The starting design is a helical minibinder of 80 residues. It lies against a DUF1659 domain-containing protein from Bacillota, covering a strand, a helix and the loops beside them.

Target sequence: MAERTPVSSKLKLTVSYQDGSGAQKTRQVTLAHLKSGAEPANIVDVVTALGTLQDDPFTAIREVVEHEISA

Starting binder: MSRAKRERKRRALVNLLREMTEAKAEAVARVNDRKLERFFSDPEKAKEALKATVDIFAGEEKLSETQKEAYEELLELISE

The predicted pose of the binder on its target:
């Protein structure tokens, strides 16, 4: 019987900022070692709290989950 | 909050976050003093935010020794 097993999770956050010319830009920040099955509401709460500790806002949250497929 | 205590909190936050993301640790290192003090202005909310952060990143892999030390120092400083 084939199985799907979670092996890692991470968050990819988008940060919005203005460059030196005033143009609006984005960059990605990765937060490693997210636990498997983290609830979306808890993720949002954590990202919101971390966002208060920086000048440039987070504007997007993406979860990346890697699984292993085995027989 | 004293300048010394604020800077200990900043350092501990940087150490807690660095292994998850260098970019966020660098952001905390540069955040202005008002935002840093605001984060810690309600001790119970600060503790809840730190615990929630540790909980979603402490899955099957435990915090590193550096992260454990930083987290414990933050909780102590908040309680002083």
């Amino acid at each position: 019987m084939a199985e799907r097993t979670p092996v890692s999770s991470k968050l990819k956050l988008t940060v919005s900022y203005q460059d030196g010319s005033g143009a609006q830009k984005t960059r990605q920040v990765t937060l490693a070692h997210l636990k498997s099955g983290a609830e979306p509401a808890n993720i949002v709460d954590v990202v919101t709290a971390l966002g208060t500790l920086q000048d440039d806002p987070f504007t997007a949250i993406r979860e990346v989950v890697e699984h292993e497929i085995s027989a | 909050m004293s300048r010394a205590k604020r800077e200990r909190k900043r350092r501990a936050l940087v150490n807690l976050l660095r292994e998850m993301t260098e970019a966020k640790a660098e952001a905390v290192a540069r955040v202005n003093d008002r935002k840093l003090e605001r984060f810690f202005s309600d001790p119970e909310k600060a503790k809840e935010a730190l615990k929630a952060t540790v909980d979603i990143f402490a899955g099957e892999e435990k915090l590193s020794e550096t992260q454990k030390e930083a987290y414990e120092e933050l909780l102590e400083l908040i309680s002083e």

Binder M20 and T21 hydrogen-bond to the backbone at target A32 and T30. Binder I56 and F57 settle into a hydrophobic patch around target L34, while binder K24, V31, K35 and F39 gather around the end of the target helix, near L53. All structures and outcomes here are computed predictions, so none should be taken as an experimental result. Each mutant is built from the best design so far, the working design, and compared with it.

## Serine at position 31

Binder V31, in a loop, rests against target L53 and Q54. How would you describe the impact of V to S at position 31? Strongly negative, the prediction says. Serine only grazes L53, and binder K24 and K35 lose hydrogen bonds to the backbone of target L53 and Q54. A small polar group probably cannot brace this corner as valine does.

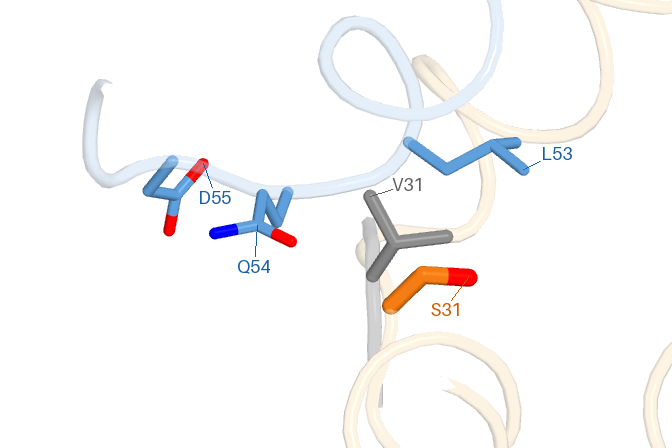
V to S at position 31, with the old side chain gray, the new one orange, and target L53, Q54 and D55 blue. The close-ups each come from a single predicted structure, whose polar contacts are dashed; a bond that most other predictions lack is treated as absent in the text.

## Positions 21 and 57

Binder T21 bonds to the backbone of target T30 and touches L31, while binder F57 contacts target L11 and L31 through L34. What do T to L at position 21 and F to I at position 57 do to affinity? Predicted affinity falls sharply, and no reliable pose emerges. Losing either the hydroxyl or the broad aromatic ring could be responsible.

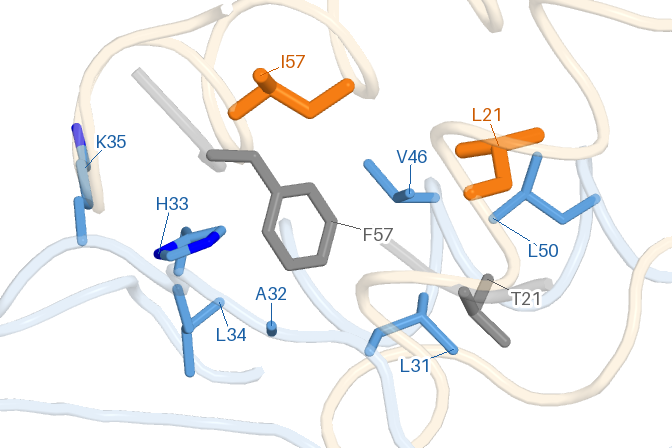
T to L at position 21 and F to I at position 57, laid onto the earlier pose beside target L31 through K35, V46 and L50.

## Positions 24 and 31

Binder K24 hydrogen-bonds to target L50, L53 and Q54, and binder V31 touches the latter two. How would binding shift with K to R at position 24 and V to I at position 31? It is expected to weaken. Isoleucine keeps L53, but arginine finds no lasting partner. Its wider tip may fit the helix end poorly, though neither mutation is tested alone.

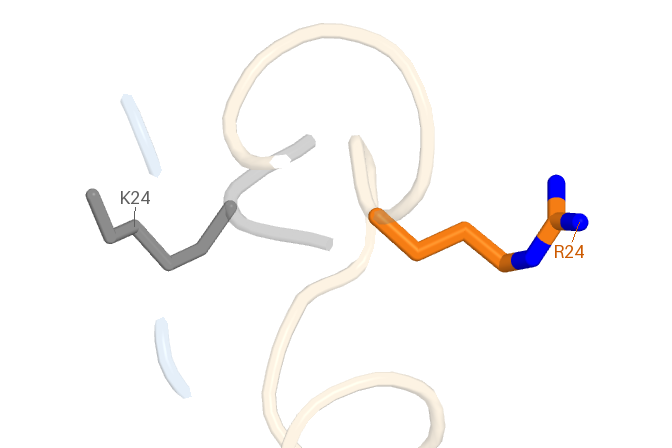
K to R at position 24, with the old binder laid onto the new pose and no target residue near enough to draw.

## Methionine at position 31

Consider binder V31 again, against target L53 and Q54. Does V to M at position 31 disrupt association? Yes, the modelled association suffers badly. Methionine touches L53 but not Q54, and binder A23 and F39 lose target V29 and A49. The longer chain probably crowds a site suited to something compact.

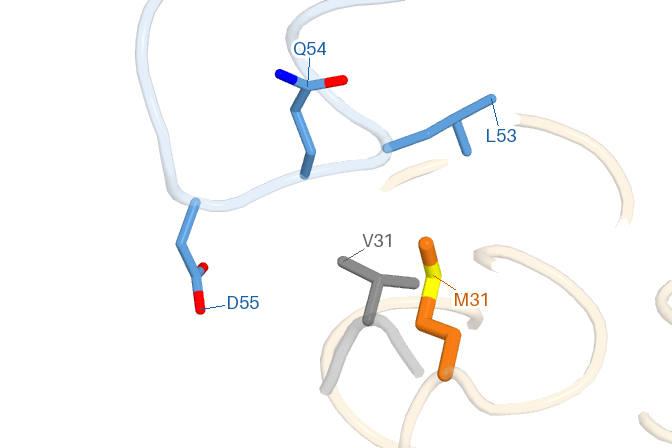
V to M at position 31, beside target L53, Q54 and D55.

## Leucine at position 59

Binder G59 sits in a loop without steady contact to the target. Is the mutant with G to L at position 59 predicted to bind better? No, about the same, so glycine stays. Leucine also finds no partner, and changes elsewhere seem to cancel: binder D55 gains a salt bridge to target K35, for example, while binder T21 loses its bond to target T30.

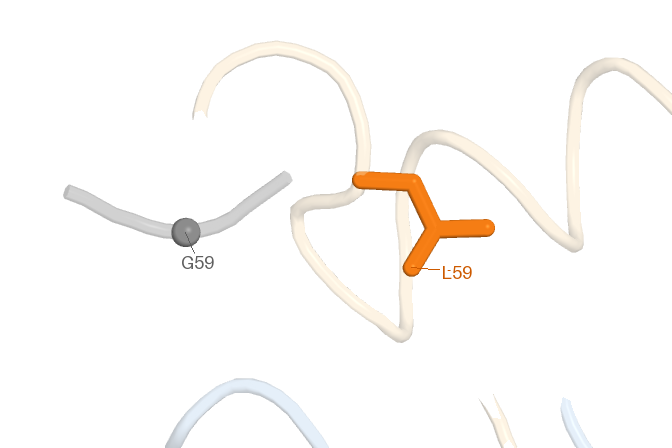
G to L at position 59, with the old binder laid onto the new pose and no target residue near enough to draw.

## Glutamine at position 56

Binder I56, in the fourth helix, nestles among target L34, I43 and V46, and its backbone bonds to that of target K35. What is the impact of I to Q at position 56? It is computed to be severely negative, leaving no dependable pose. Burying a polar amide among these hydrophobic side chains is probably costly.

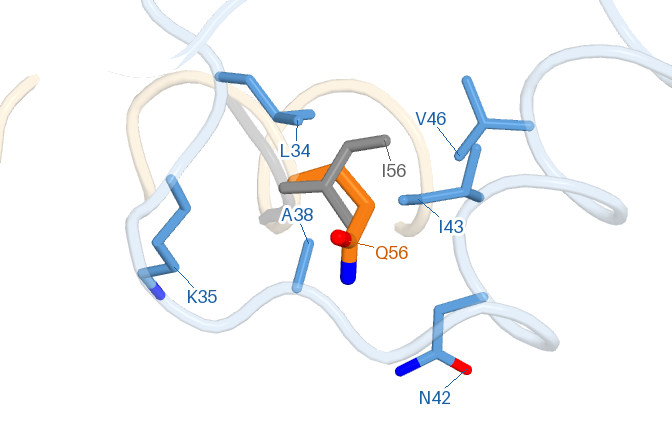
I to Q at position 56, among target L34, K35, A38, N42, I43 and V46.

## Methionine at position 13

Binder L13, in the first helix, only brushes target L53. How would you rate the effect of L to M at position 13? Predicted affinity drops steeply, and the binder cannot be placed with confidence. So faint a contact does not explain this; perhaps leucine supports the binder's own fold.

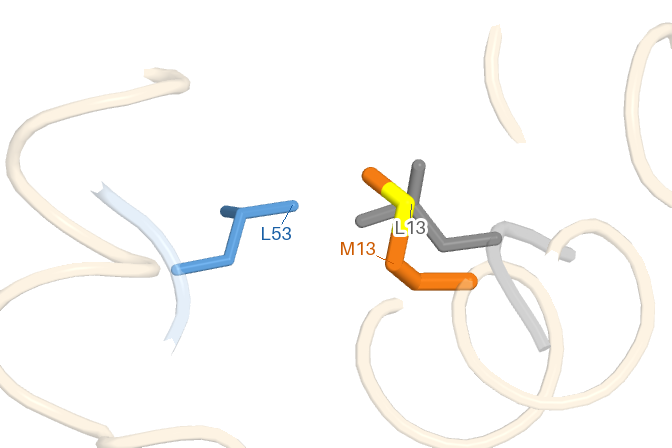
L to M at position 13, near target L53.

## Positions 23 and 32

Binder A23, in the second helix, touches target V29, and binder N32, in a loop, skims target D55. Which way would binding move with A to E at position 23 and N to S at position 32? It is predicted to strengthen, and both mutations enter the working design. Glutamate keeps V29 and reaches target R27, lying against it and forming a salt bridge, while serine makes no stable contact. The added reach is a plausible cause, but the mutations are not separated.

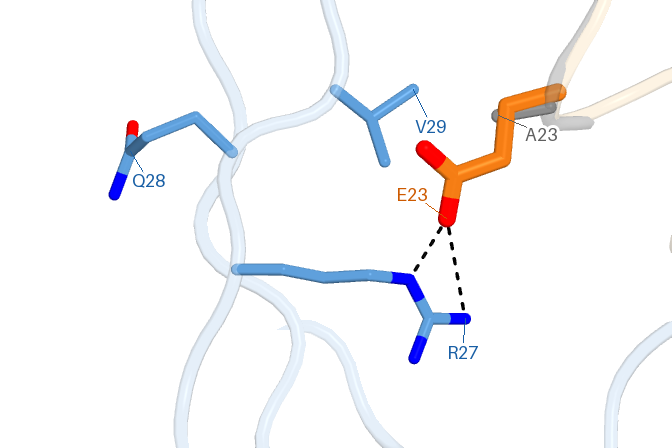
A to E at position 23, beside target R27, Q28 and V29.

## Methionine at position 53

Binder T53, in the fourth helix, leans on target V46. Does T to M at position 53 disrupt association? Yes, predicted association weakens. Methionine contacts target L50 instead, which suggests that the short threonine better fits the space beside V46.

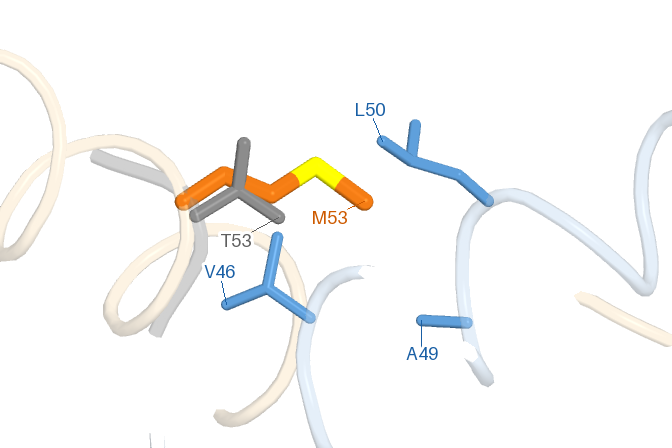
T to M at position 53, beside target V46, A49 and L50.

## Tyrosine at position 39

Binder F39, in the third helix, covers target A49 and L53. Is F to Y at position 39 predicted to make a better binder? No, a worse one. Tyrosine touches the same residues, so the contacts offer no explanation. Its hydroxyl may be awkward in these nonpolar surroundings.

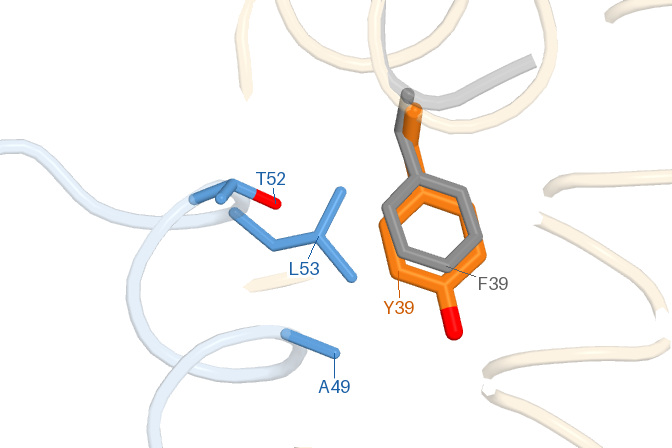
F to Y at position 39, beside target A49, T52 and L53.

## Valine at position 39

Stay with that ring over target A49 and L53. How would you describe the impact of F to V at position 39? Heavily negative, by prediction, with no convincing pose. Valine is hydrophobic too, but probably too short to fill the ring's place.

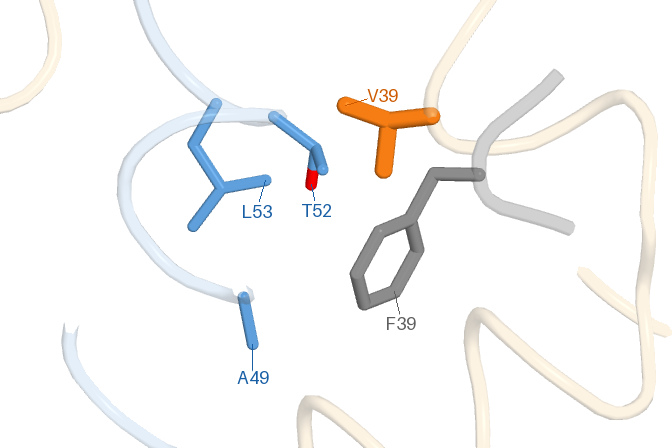
F to V at position 39, beside target A49, T52 and L53.

## Positions 17 and 53

Binder L17, in the first helix, meets target L50, and binder T53 meets target V46. What happens to affinity with L to Y at position 17 and T to I at position 53? Computed affinity decreases. Tyrosine spans target L50 and L53, isoleucine trades V46 for L50, and binder M20 loses its backbone bond to target A32. The move away from V46 echoes methionine at position 53, though extra bulk at either site could be the cause.

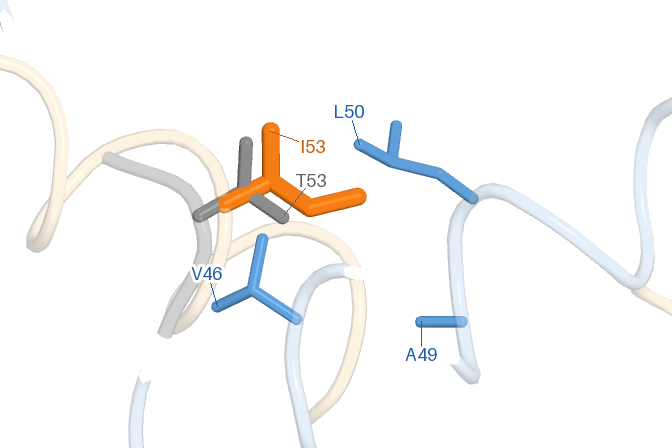
T to I at position 53, beside target V46, A49 and L50.

## Glycine at position 36

Binder L36, in the third helix, makes only glancing contact with target L53. How would binding shift with L to G at position 36? It is expected to weaken greatly, and no trustworthy pose remains. The interface contacts hardly account for that. Glycine removes the side chain and favors helices poorly, so the fold may suffer.

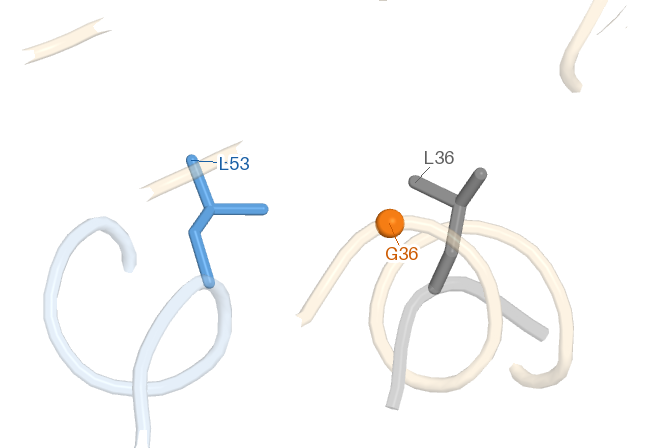
L to G at position 36, near target L53.

## Glycine at position 58

Binder A58, in the loop after the fourth helix, lightly touches target H33 and K35. Does A to G at position 58 disrupt association? No, modelled association improves, and the mutation is carried forward. Glycine just grazes target K35, while binder I56 exchanges target I43 for N42. These small changes give no clear reason, but a more flexible loop may let its neighbors settle.

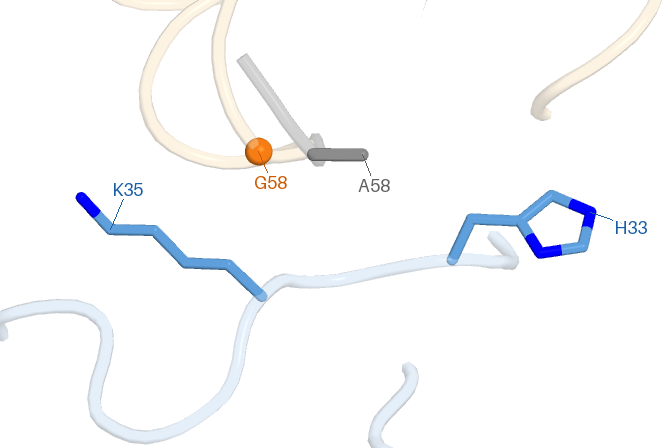
A to G at position 58, beside target H33 and K35.

## Positions 36 and 55

Binder L36 brushes target L53, and binder D55, in the fourth helix, now forms a salt bridge with target K35. Is the mutant with L to V at position 36 and D to P at position 55 predicted to be better? No, far worse. Valine loses touch with the target, proline only skims target L34 and V46, and the pose shifts. Proline removes the charge and may distort the helix, though valine could share the blame.

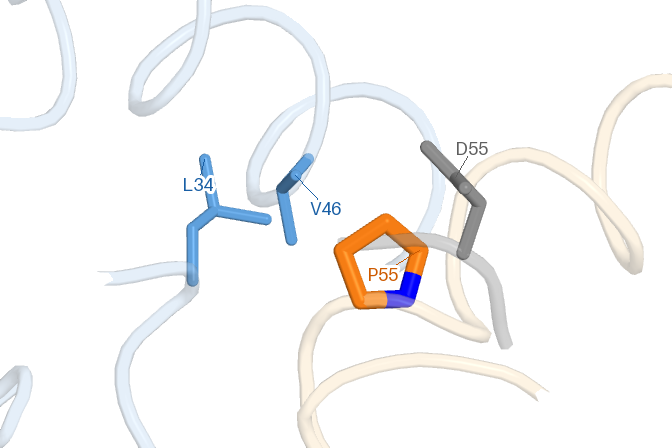
D to P at position 55, near target L34 and V46, with the old binder laid onto the new pose.

## Tryptophan at position 20

Binder M20 ends the first helix, its backbone bonded to that of target A32. What impact would you expect from M to W at position 20? The prediction is positive, and tryptophan joins the working design. It keeps the backbone bond and adds contact with target H33, although binder L17 lets go of target L50. Laying a broad ring against histidine likely outweighs that loss.

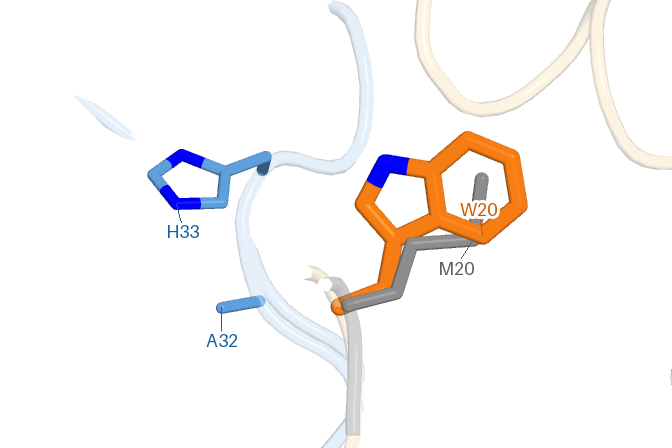
M to W at position 20, beside target A32 and H33.

## Tyrosine at position 23

Binder E23 pairs its charge with target R27 and touches V29. How does E to Y at position 23 affect affinity? Predicted affinity shows no discernible change, so glutamate stays. Tyrosine spreads over target V15, R27, V29 and F58, but the salt bridge goes, as does the bond from binder T21 to target T30. Wider packing seems to balance the lost polar contacts.

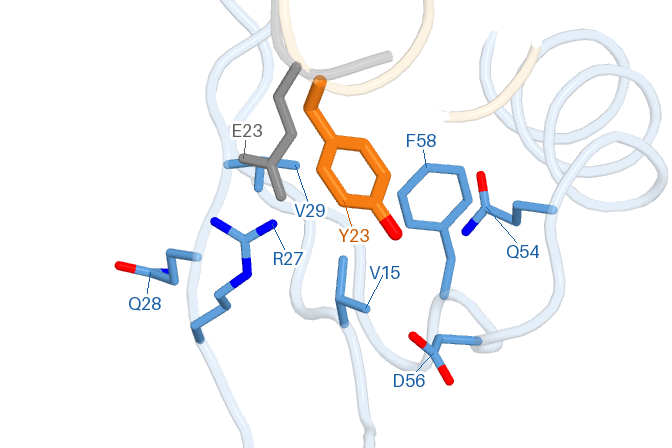
E to Y at position 23, among target residues including V15, R27, V29 and F58.

## Methionine at position 35

Binder K35, in the third helix, bonds to the backbone of target Q54 and forms a salt bridge with target D55. How would binding respond to K to M at position 35? It is predicted to weaken. Methionine lies along target L53, Q54 and D55, but that packing apparently cannot replace lysine's charged tip.

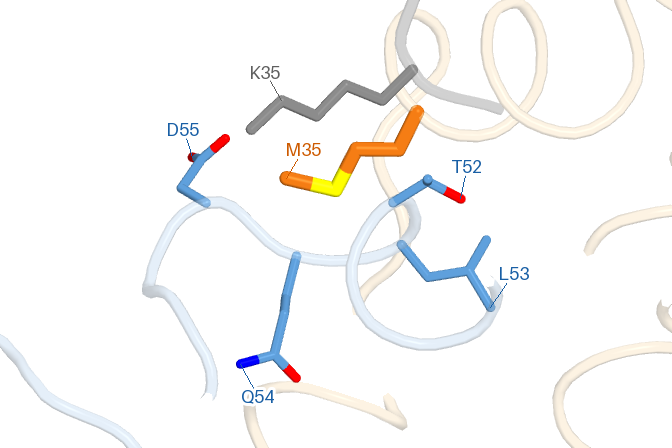
K to M at position 35, beside target T52, L53, Q54 and D55.

## Arginine at position 39

Binder F39 still covers target A49 and L53. Does F to R at position 39 disrupt association? Yes, the computed loss is large. Arginine holds L53 but gives up A49, and its charge is probably ill suited to this hydrophobic surface.

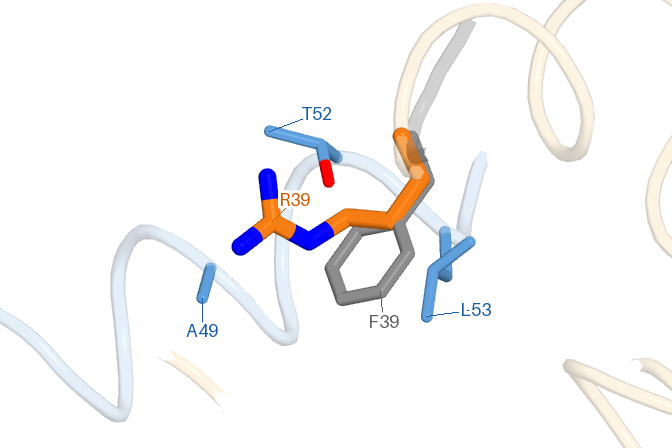
F to R at position 39, beside target A49, T52 and L53.

## The resulting design

The best design overall is: MSRAKRERKRRALVNLLREWTEEKAEAVARVSDRKLERFFSDPEKAKEALKATVDIFGGEEKLSETQKEAYEELLELISE

It carries M to W at position 20, A to E at position 23, N to S at position 32 and A to G at position 58. It is predicted to bind far better than the start, with a confidently modelled interface.

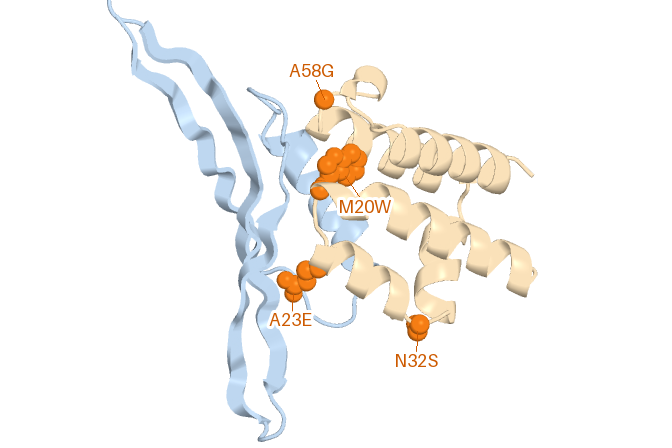
The whole final complex, with the target pale blue, the binder pale orange and the side chains that differ from the start as orange spheres.

So what does this target want from a binder? Along its strand and the following loop, the predictions favor hydrogen bonds to the target backbone from binder positions 20 and 21, with tryptophan at 20 against target H33. At binder position 23, glutamate and tyrosine both reach target R27 and serve about equally.

Over the target's hydrophobic face, they favor closely fitted side chains: binder I56 and F57 around target L34, a short T53 on target V46, and compact V31 and aromatic F39 on target L53. At the edges they favor binder K24 at the end of the target helix, binder K35 opposite target D55, binder D55 opposite target K35, and glycine at binder position 58. The case for binder T21, K24, D55 and F57 is less direct, since each changes only alongside another mutation.

The predictions argue against polar or charged groups at binder positions 31, 39 and 56, extra bulk at 31 or 53, a small side chain at 39, and losing the charge at 35. They also favor keeping binder L13 and L36, which scarcely meet the target but may hold the binder in shape.